The surface we want to cover lies on a cysteine proteinase inhibitor from Brassicaceae. It is built mostly from two loops, one of valine, alanine and glycine, the other carrying a tryptophan near a lysine and a glutamate. Every structure and every change in binding you will meet here is computed, with nothing measured at the bench.

Here is the target: MADQQGGTIVGGVRDIDANANDLQVESLARFAVDEHNKNENVSLEYKRLLGAKTQVVAGTMHHLTVEVADGETKKVYEAKVLEKAWENLKQLESFNHLHDV

And here is our starting minibinder, 80 residues long: SRLRLAREILRAIREGRDPSRAKRLLSRIDRLMEREGASEEEFIRFNNVGEAAGAEDVDLTISAGRNLRDFLRALEAASQ

Binder helix 2 faces the tryptophan loop. Its L26 and D30 lie against the target's W86, its S27 and R31 bond with the target's E87, and its D30 and E34 form salt bridges with the target's K84. On helix 3, F46 also meets that tryptophan, while F43, I44 and N47 cover the target from V56 to G59. We mutate only the binder, comparing each variant with the best design so far, the parent sequence.

When you put I44E and L60A into the binder, predicted affinity rises. Glutamate 44 rests on the target's V56 just as isoleucine did, and binder position 60, in helix 4, has no lasting contact either way. The target's nearby R14 might favor an acid, but the contacts don't explain the gain. We carry both mutations forward.

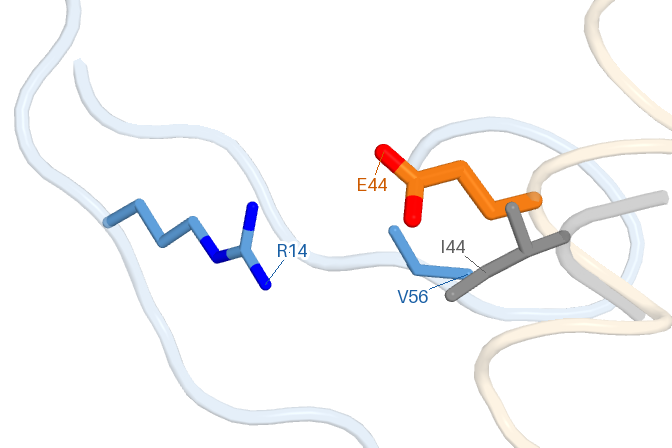
I44E beside target R14 and V56, with the old side chain gray, the new one orange and target residues blue. Only one of the repeated predictions is pictured each time, with dashes for its possible hydrogen bonds; the text goes by what most predictions agree on, which may be fewer bonds.

For S27A, R31T and E51Y, the computed binding outlook is strongly negative. The binder no longer finds a reliable placement. Alanine cannot make serine's hydrogen bond to the target's E87, nor threonine arginine's salt bridge, which may be the cause, though the bulky tyrosine at the interface edge could contribute.

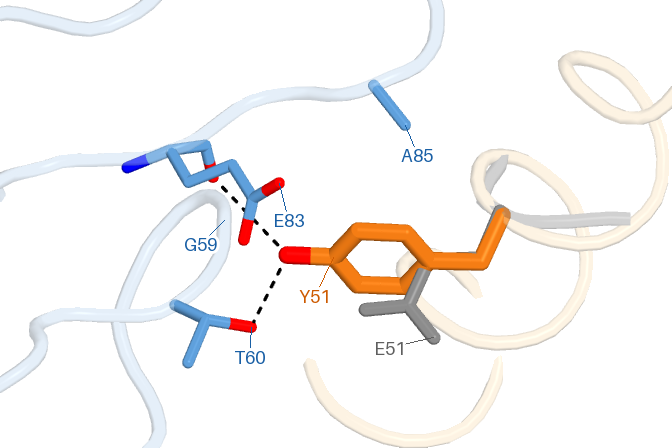
E51Y with target G59, T60, E83 and A85.

Introduced together, F43E and G50L are a major setback for predicted binding. The docking becomes uncertain, so we reason from the parent sequence. Glutamate would bring a charge onto the target's nonpolar V57 and A58, and leucine may crowd its A85 and W86, which glycine only grazed.

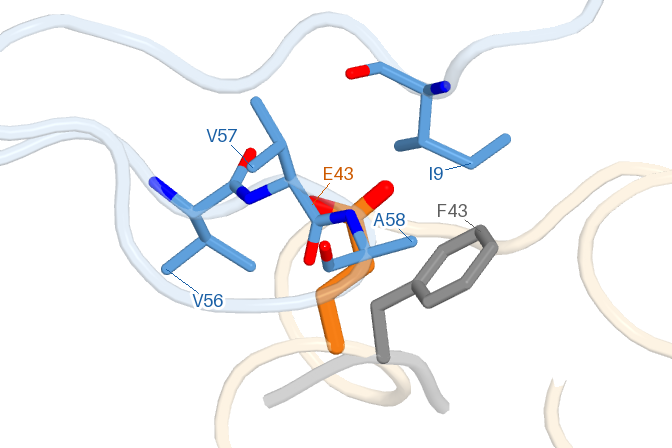
F43E, overlaid on the parent sequence's pose, with target I9, V56, V57 and A58.

We try K23S, L26F and S27T, all in helix 2, and modelled binding drops sharply. No convincing complex emerges. Phenylalanine may be too big for leucine's place against the target's W86, and threonine's extra methyl might disturb the hydrogen bond to its E87.

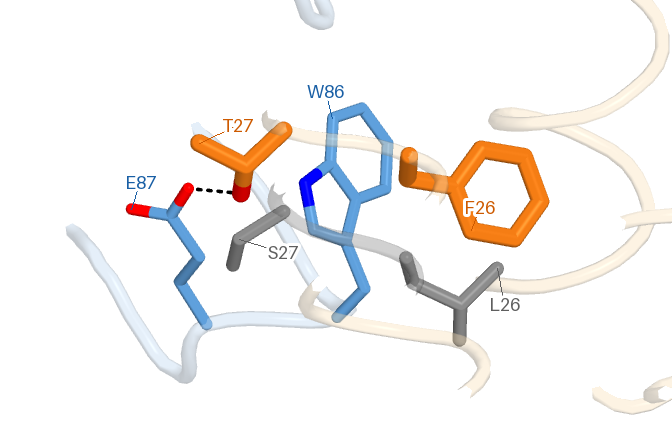
S27T and L26F beside target W86 and E87.

Assuming the binder acquires G16R, P19F and F43L, the complex is expected to be much more stable. Binder positions 16 and 19 make no persistent contact before or after. Leucine 43 takes over the ring's packing on the target's V57 and A58, and perhaps fits these small residues more closely, though we can't credit it alone. Meanwhile, the binder's D30 loses its hydrogen bond to target W86, and its E34 lets go of target A58 and K84, so the contacts offer no obvious reason for so large a gain. This becomes the parent sequence.

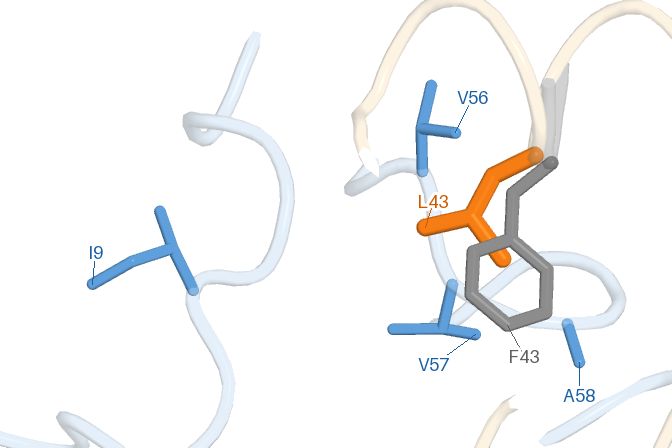
F43L with target I9, V56, V57 and A58.

Put in E40R and L43Q, and predicted affinity falls steeply. The binder has no well-defined position on the target. The first mutation reverses a charge resting on the target's V56, and the second sets a polar amide against its V57 and A58, probably a poor exchange for a hydrocarbon.

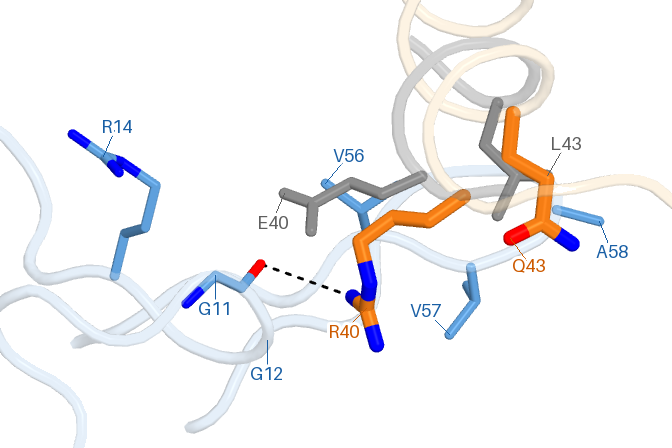
L43Q and E40R with target R14, V56, V57 and A58.

With K23L, E40V and E51M, the predicted outlook for binding is negative. Leucine 23 leans on the target's W86, as lysine does in the current parent sequence, and methionine 51 skims its A85 as glutamate did. The visible difference is valine 40, which only brushes the target's G11 and V56, so lost reach may be the cost.

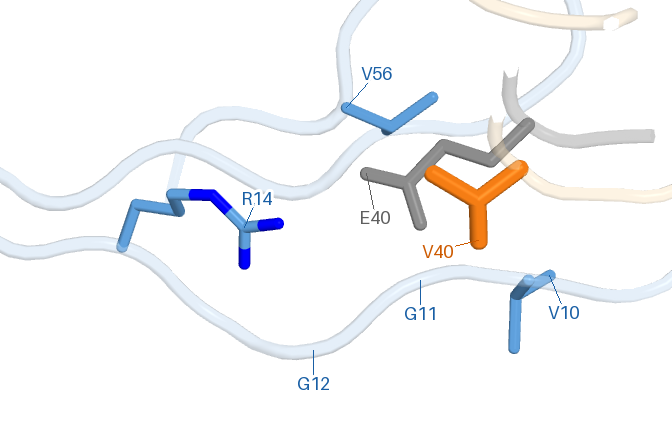
E40V among target V10, G11, G12, R14 and V56.

In this binder, N47L with G50D is a large computed setback for binding. The binder's N47 normally hydrogen bonds to the target backbone at V57 and G59. Leucine is similar in size but cannot make those bonds, and aspartate adds a charge beside the target's W86. Either could explain why no dependable complex appears.

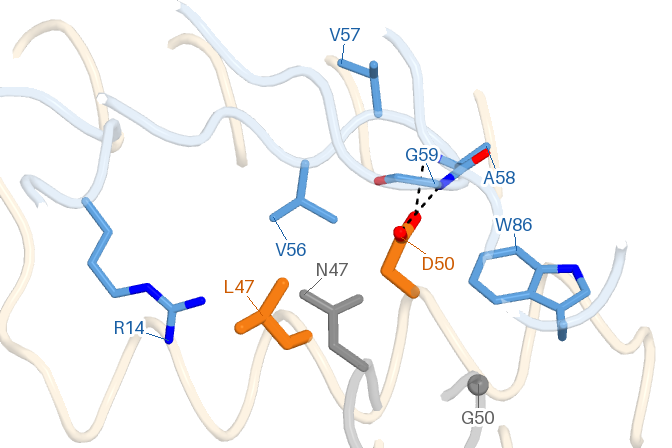
N47L and G50D with target V57, A58, G59 and W86.

We try N47L alongside R31W and E40S, and binding drops a long way, according to the model. Again the placement is unresolved. Beyond the backbone bonds, this variant gives up the arginine paired with the target's E87 and shortens the side chain on its V56, so the blame may be shared.

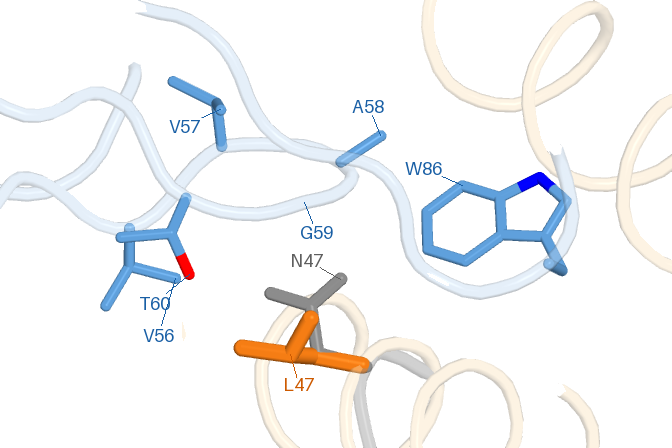
N47L, overlaid on the parent sequence's pose, with target V56 through T60 and W86.

If the binder acquires R21K, S27D and N47D, the complex is predicted to be less stable. Binder position 21 stays out of contact. Aspartate 47 keeps the backbone bond to the target's G59 but loses the one to its V57, plausibly because a carboxylate cannot donate a hydrogen bond as an amide can. Aspartate 27 gains a hydrogen bond to the target's W86, but presses a negative charge against its E87.

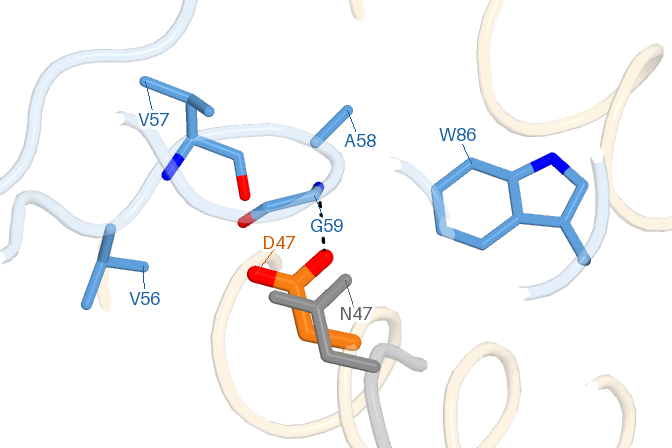
N47D with target V56 through G59 and W86.

When you introduce S27V and L43Y, computed affinity falls heavily. Valine still touches the target's E87, but has no hydroxyl to bond with it. Tyrosine covers the target's V57 and A58 as leucine did. Together with the earlier phenylalanine, this hints that a ring suits the spot less well, although the missing hydrogen bond could matter as much.

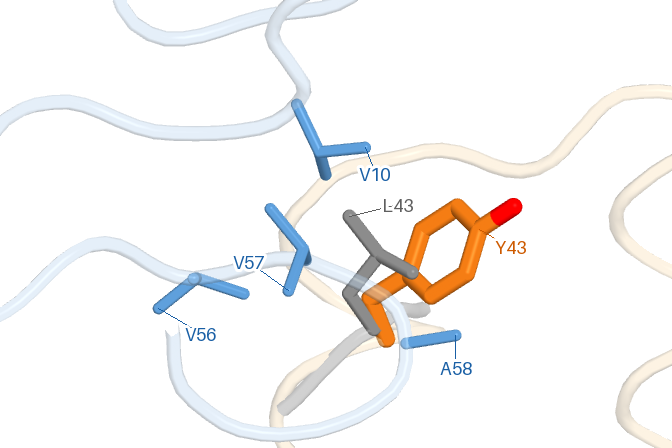
L43Y with target V10, V56, V57 and A58.

For L26F, E34K and G50D, the modelled binding outlook is very poor. We get no trustworthy arrangement of the two proteins. The binder's E34 has no stable contact left to lose, so suspicion falls on the added bulk and charge around the target's W86. Both L26F and G50D appeared in earlier losing variants, though never alone.

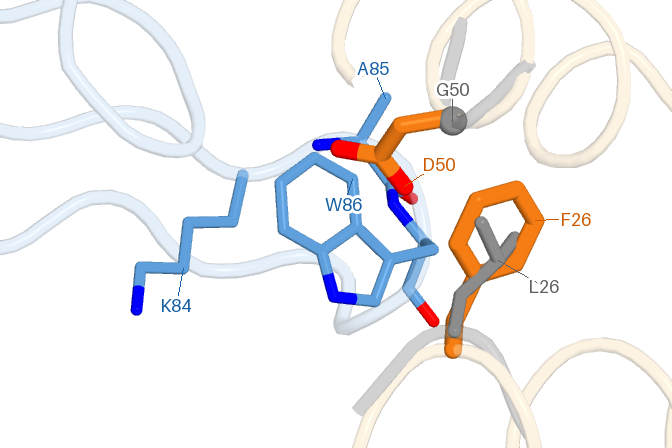
G50D and L26F, overlaid on the parent sequence's pose, with target K84, A85 and W86.

Brought in as a pair, K23L and G54D set predicted binding far back. Leucine again keeps the contact with the target's W86. Aspartate 54 now presses on the target's A85, which glycine hardly reached, and the binder's S27 loses its hydrogen bond to target E87. Perhaps filling that space nudges the whole loop out of register.

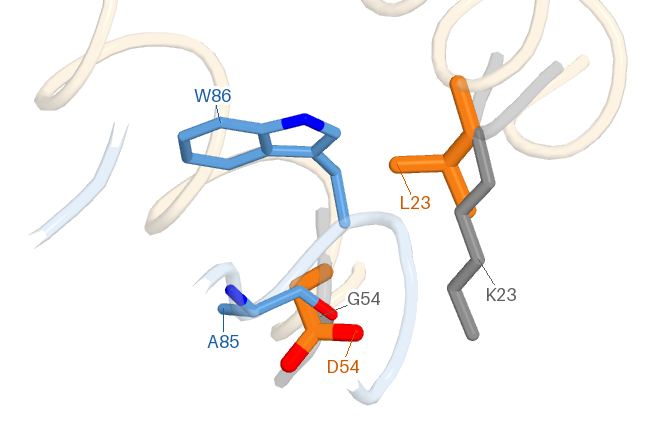
K23L and G54D beside target A85 and W86.

We try L43V, N47W and E51Y along helix 3, and computed binding plunges. The binder's location is left in doubt. Valine has less reach toward the target's V57 and A58, while tryptophan replaces the small backbone-binding amide with a large ring system that, along with the tyrosine, probably crowds the loop.

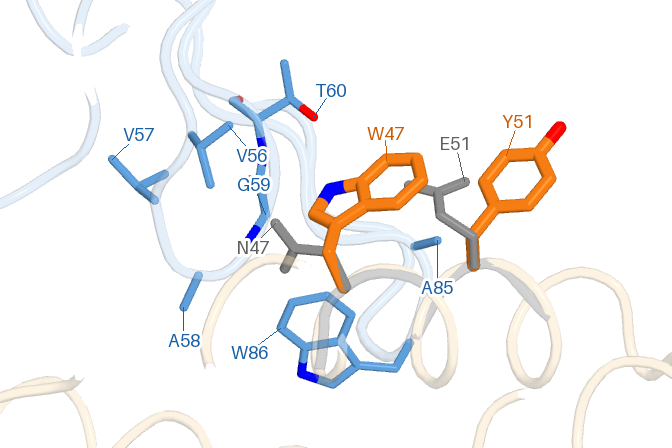
N47W and E51Y, overlaid on the parent sequence's pose, with target V56 through T60, A85 and W86.

Give the binder N47A and E51Q, and the complex is expected to be far less stable. Alanine loses the backbone hydrogen bonds, and the binder's E40 and L43 slip off target V56 and V57, respectively. Glutamine 51 gains a hydrogen bond to the target's T60, and binder E34 regains its salt bridge with target K84, but these don't compensate. The asparagine seems to hold its neighbors in place.

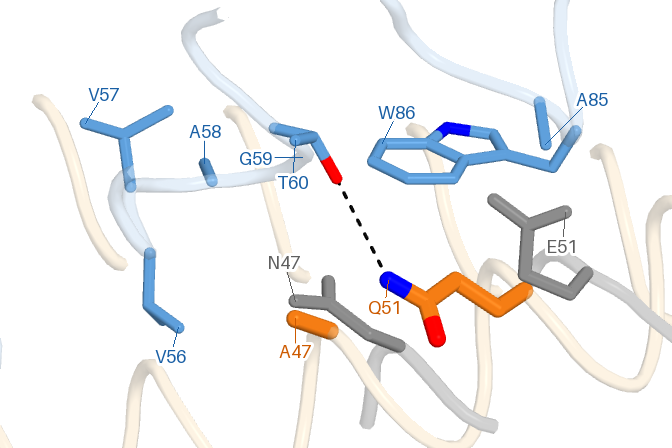
N47A and E51Q with target V56 through T60, A85 and W86.

When you put in D30N, R45K and N47D, predicted affinity falls a great deal. These look like gentle substitutions, and binder position 45 remains out of contact. But asparagine 30 reduces the salt bridge with the target's K84 to a hydrogen bond, while aspartate 47 again misses the backbone of target V57. The two losses may add up.

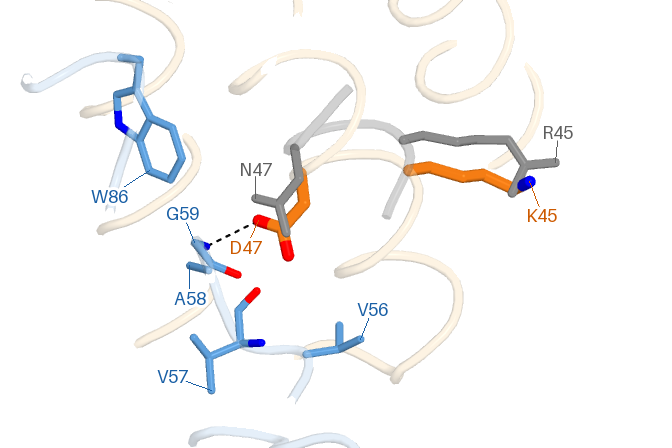
N47D and R45K with target V56 through G59 and W86.

For K23V with A38S, the computed binding outlook is unfavorable. Valine still sits against the target's W86, and binder position 38, in a loop, has no regular partner on the target either way. Lysine's longer chain might cover the ring better, but the contacts leave this decline unexplained.

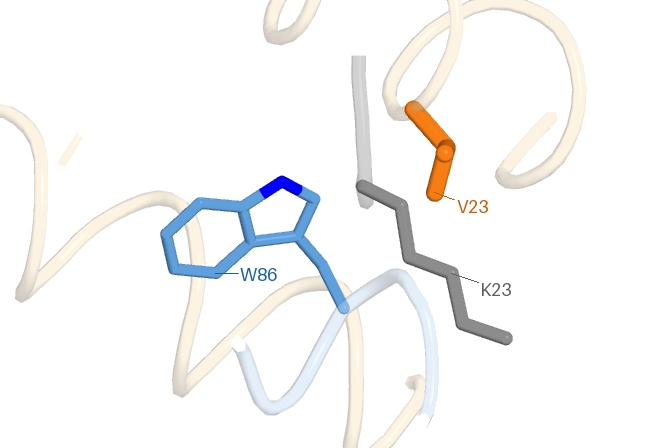
K23V beside target W86.

Introduced into the parent sequence, D30Y and F46M are a severe setback for modelled binding. No clear binding mode survives. Tyrosine removes the charge that pairs with the target's K84, and methionine replaces the aromatic ring against its W86, so the hold on that loop probably weakens from both helices.

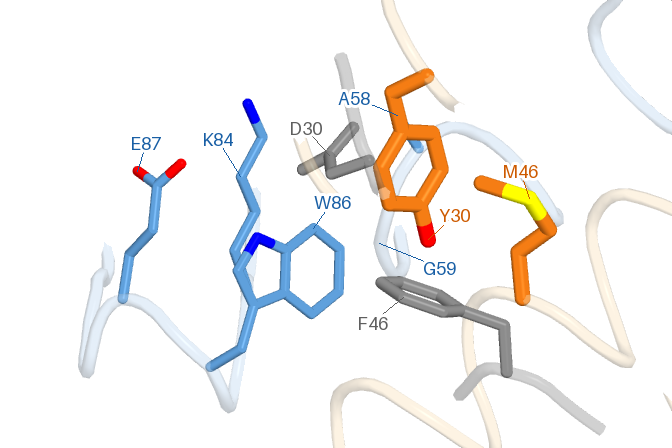
D30Y and F46M with target A58, G59, K84, W86 and E87.

We try L26V and L43M, and binding drops in the prediction. Valine remains on the target's W86, and methionine reaches its V56 as well as V57 and A58. Touching more residues need not mean fitting better: the shorter valine may pack less snugly, or flexible methionine may cost more to hold still.

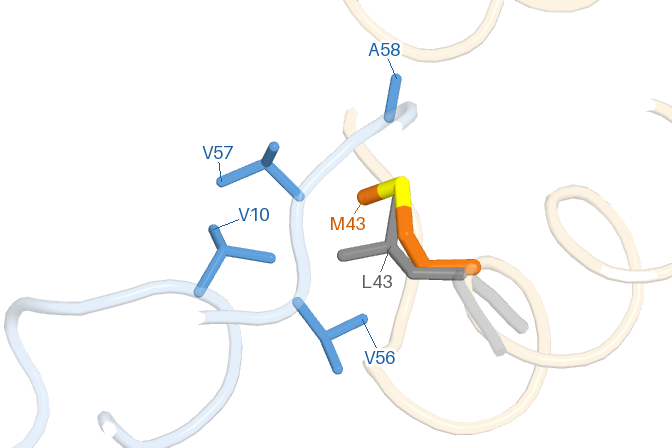
L43M with target V10, V56, V57 and A58.

So the best design is the fifth variant, carrying G16R, P19F, F43L, I44E and L60A. It is predicted to bind far better than the starting design, with a confidently modelled interface.

Here is its sequence: SRLRLAREILRAIRERRDFSRAKRLLSRIDRLMEREGASEEELERFNNVGEAAGAEDVDATISAGRNLRDFLRALEAASQ

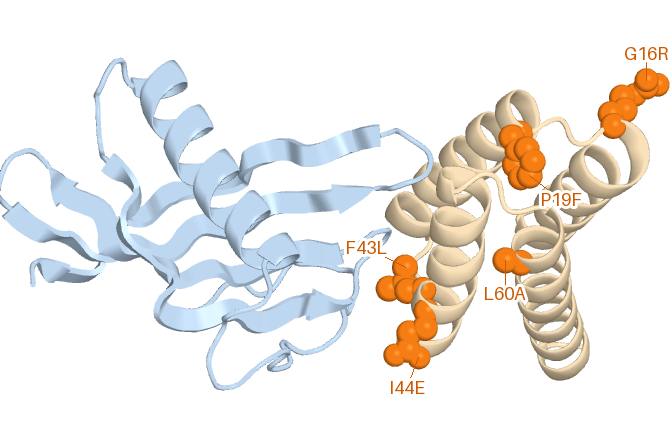
The whole final complex, with the target pale blue, the binder pale orange and side chains that differ from the start as orange spheres.

What does this target want from a binder? Because the mutations always came in groups, preferences at single positions are inferences. Along the target's V56 to G59, the predictions favor asparagine at binder position 47 to hydrogen bond with the backbone, and every variant replacing it fares worse. They favor a medium-sized hydrocarbon, leucine, at binder position 43, with glutamates at 40 and 44 long enough to rest on target V56.

Around the target's W86, they favor packing from the binder's K23, L26 and F46: a long chain, a leucine and an aromatic ring. The flanking charges need partners too, with an acid at binder position 30 for target K84, and a small hydroxyl at 27 and a base at 31 for target E87.

On the binder, the predictions argue against rings or polar groups at 43, against removing those polar partners, and against building out the glycines at 50 and 54, which appear to leave the tryptophan loop the room it needs.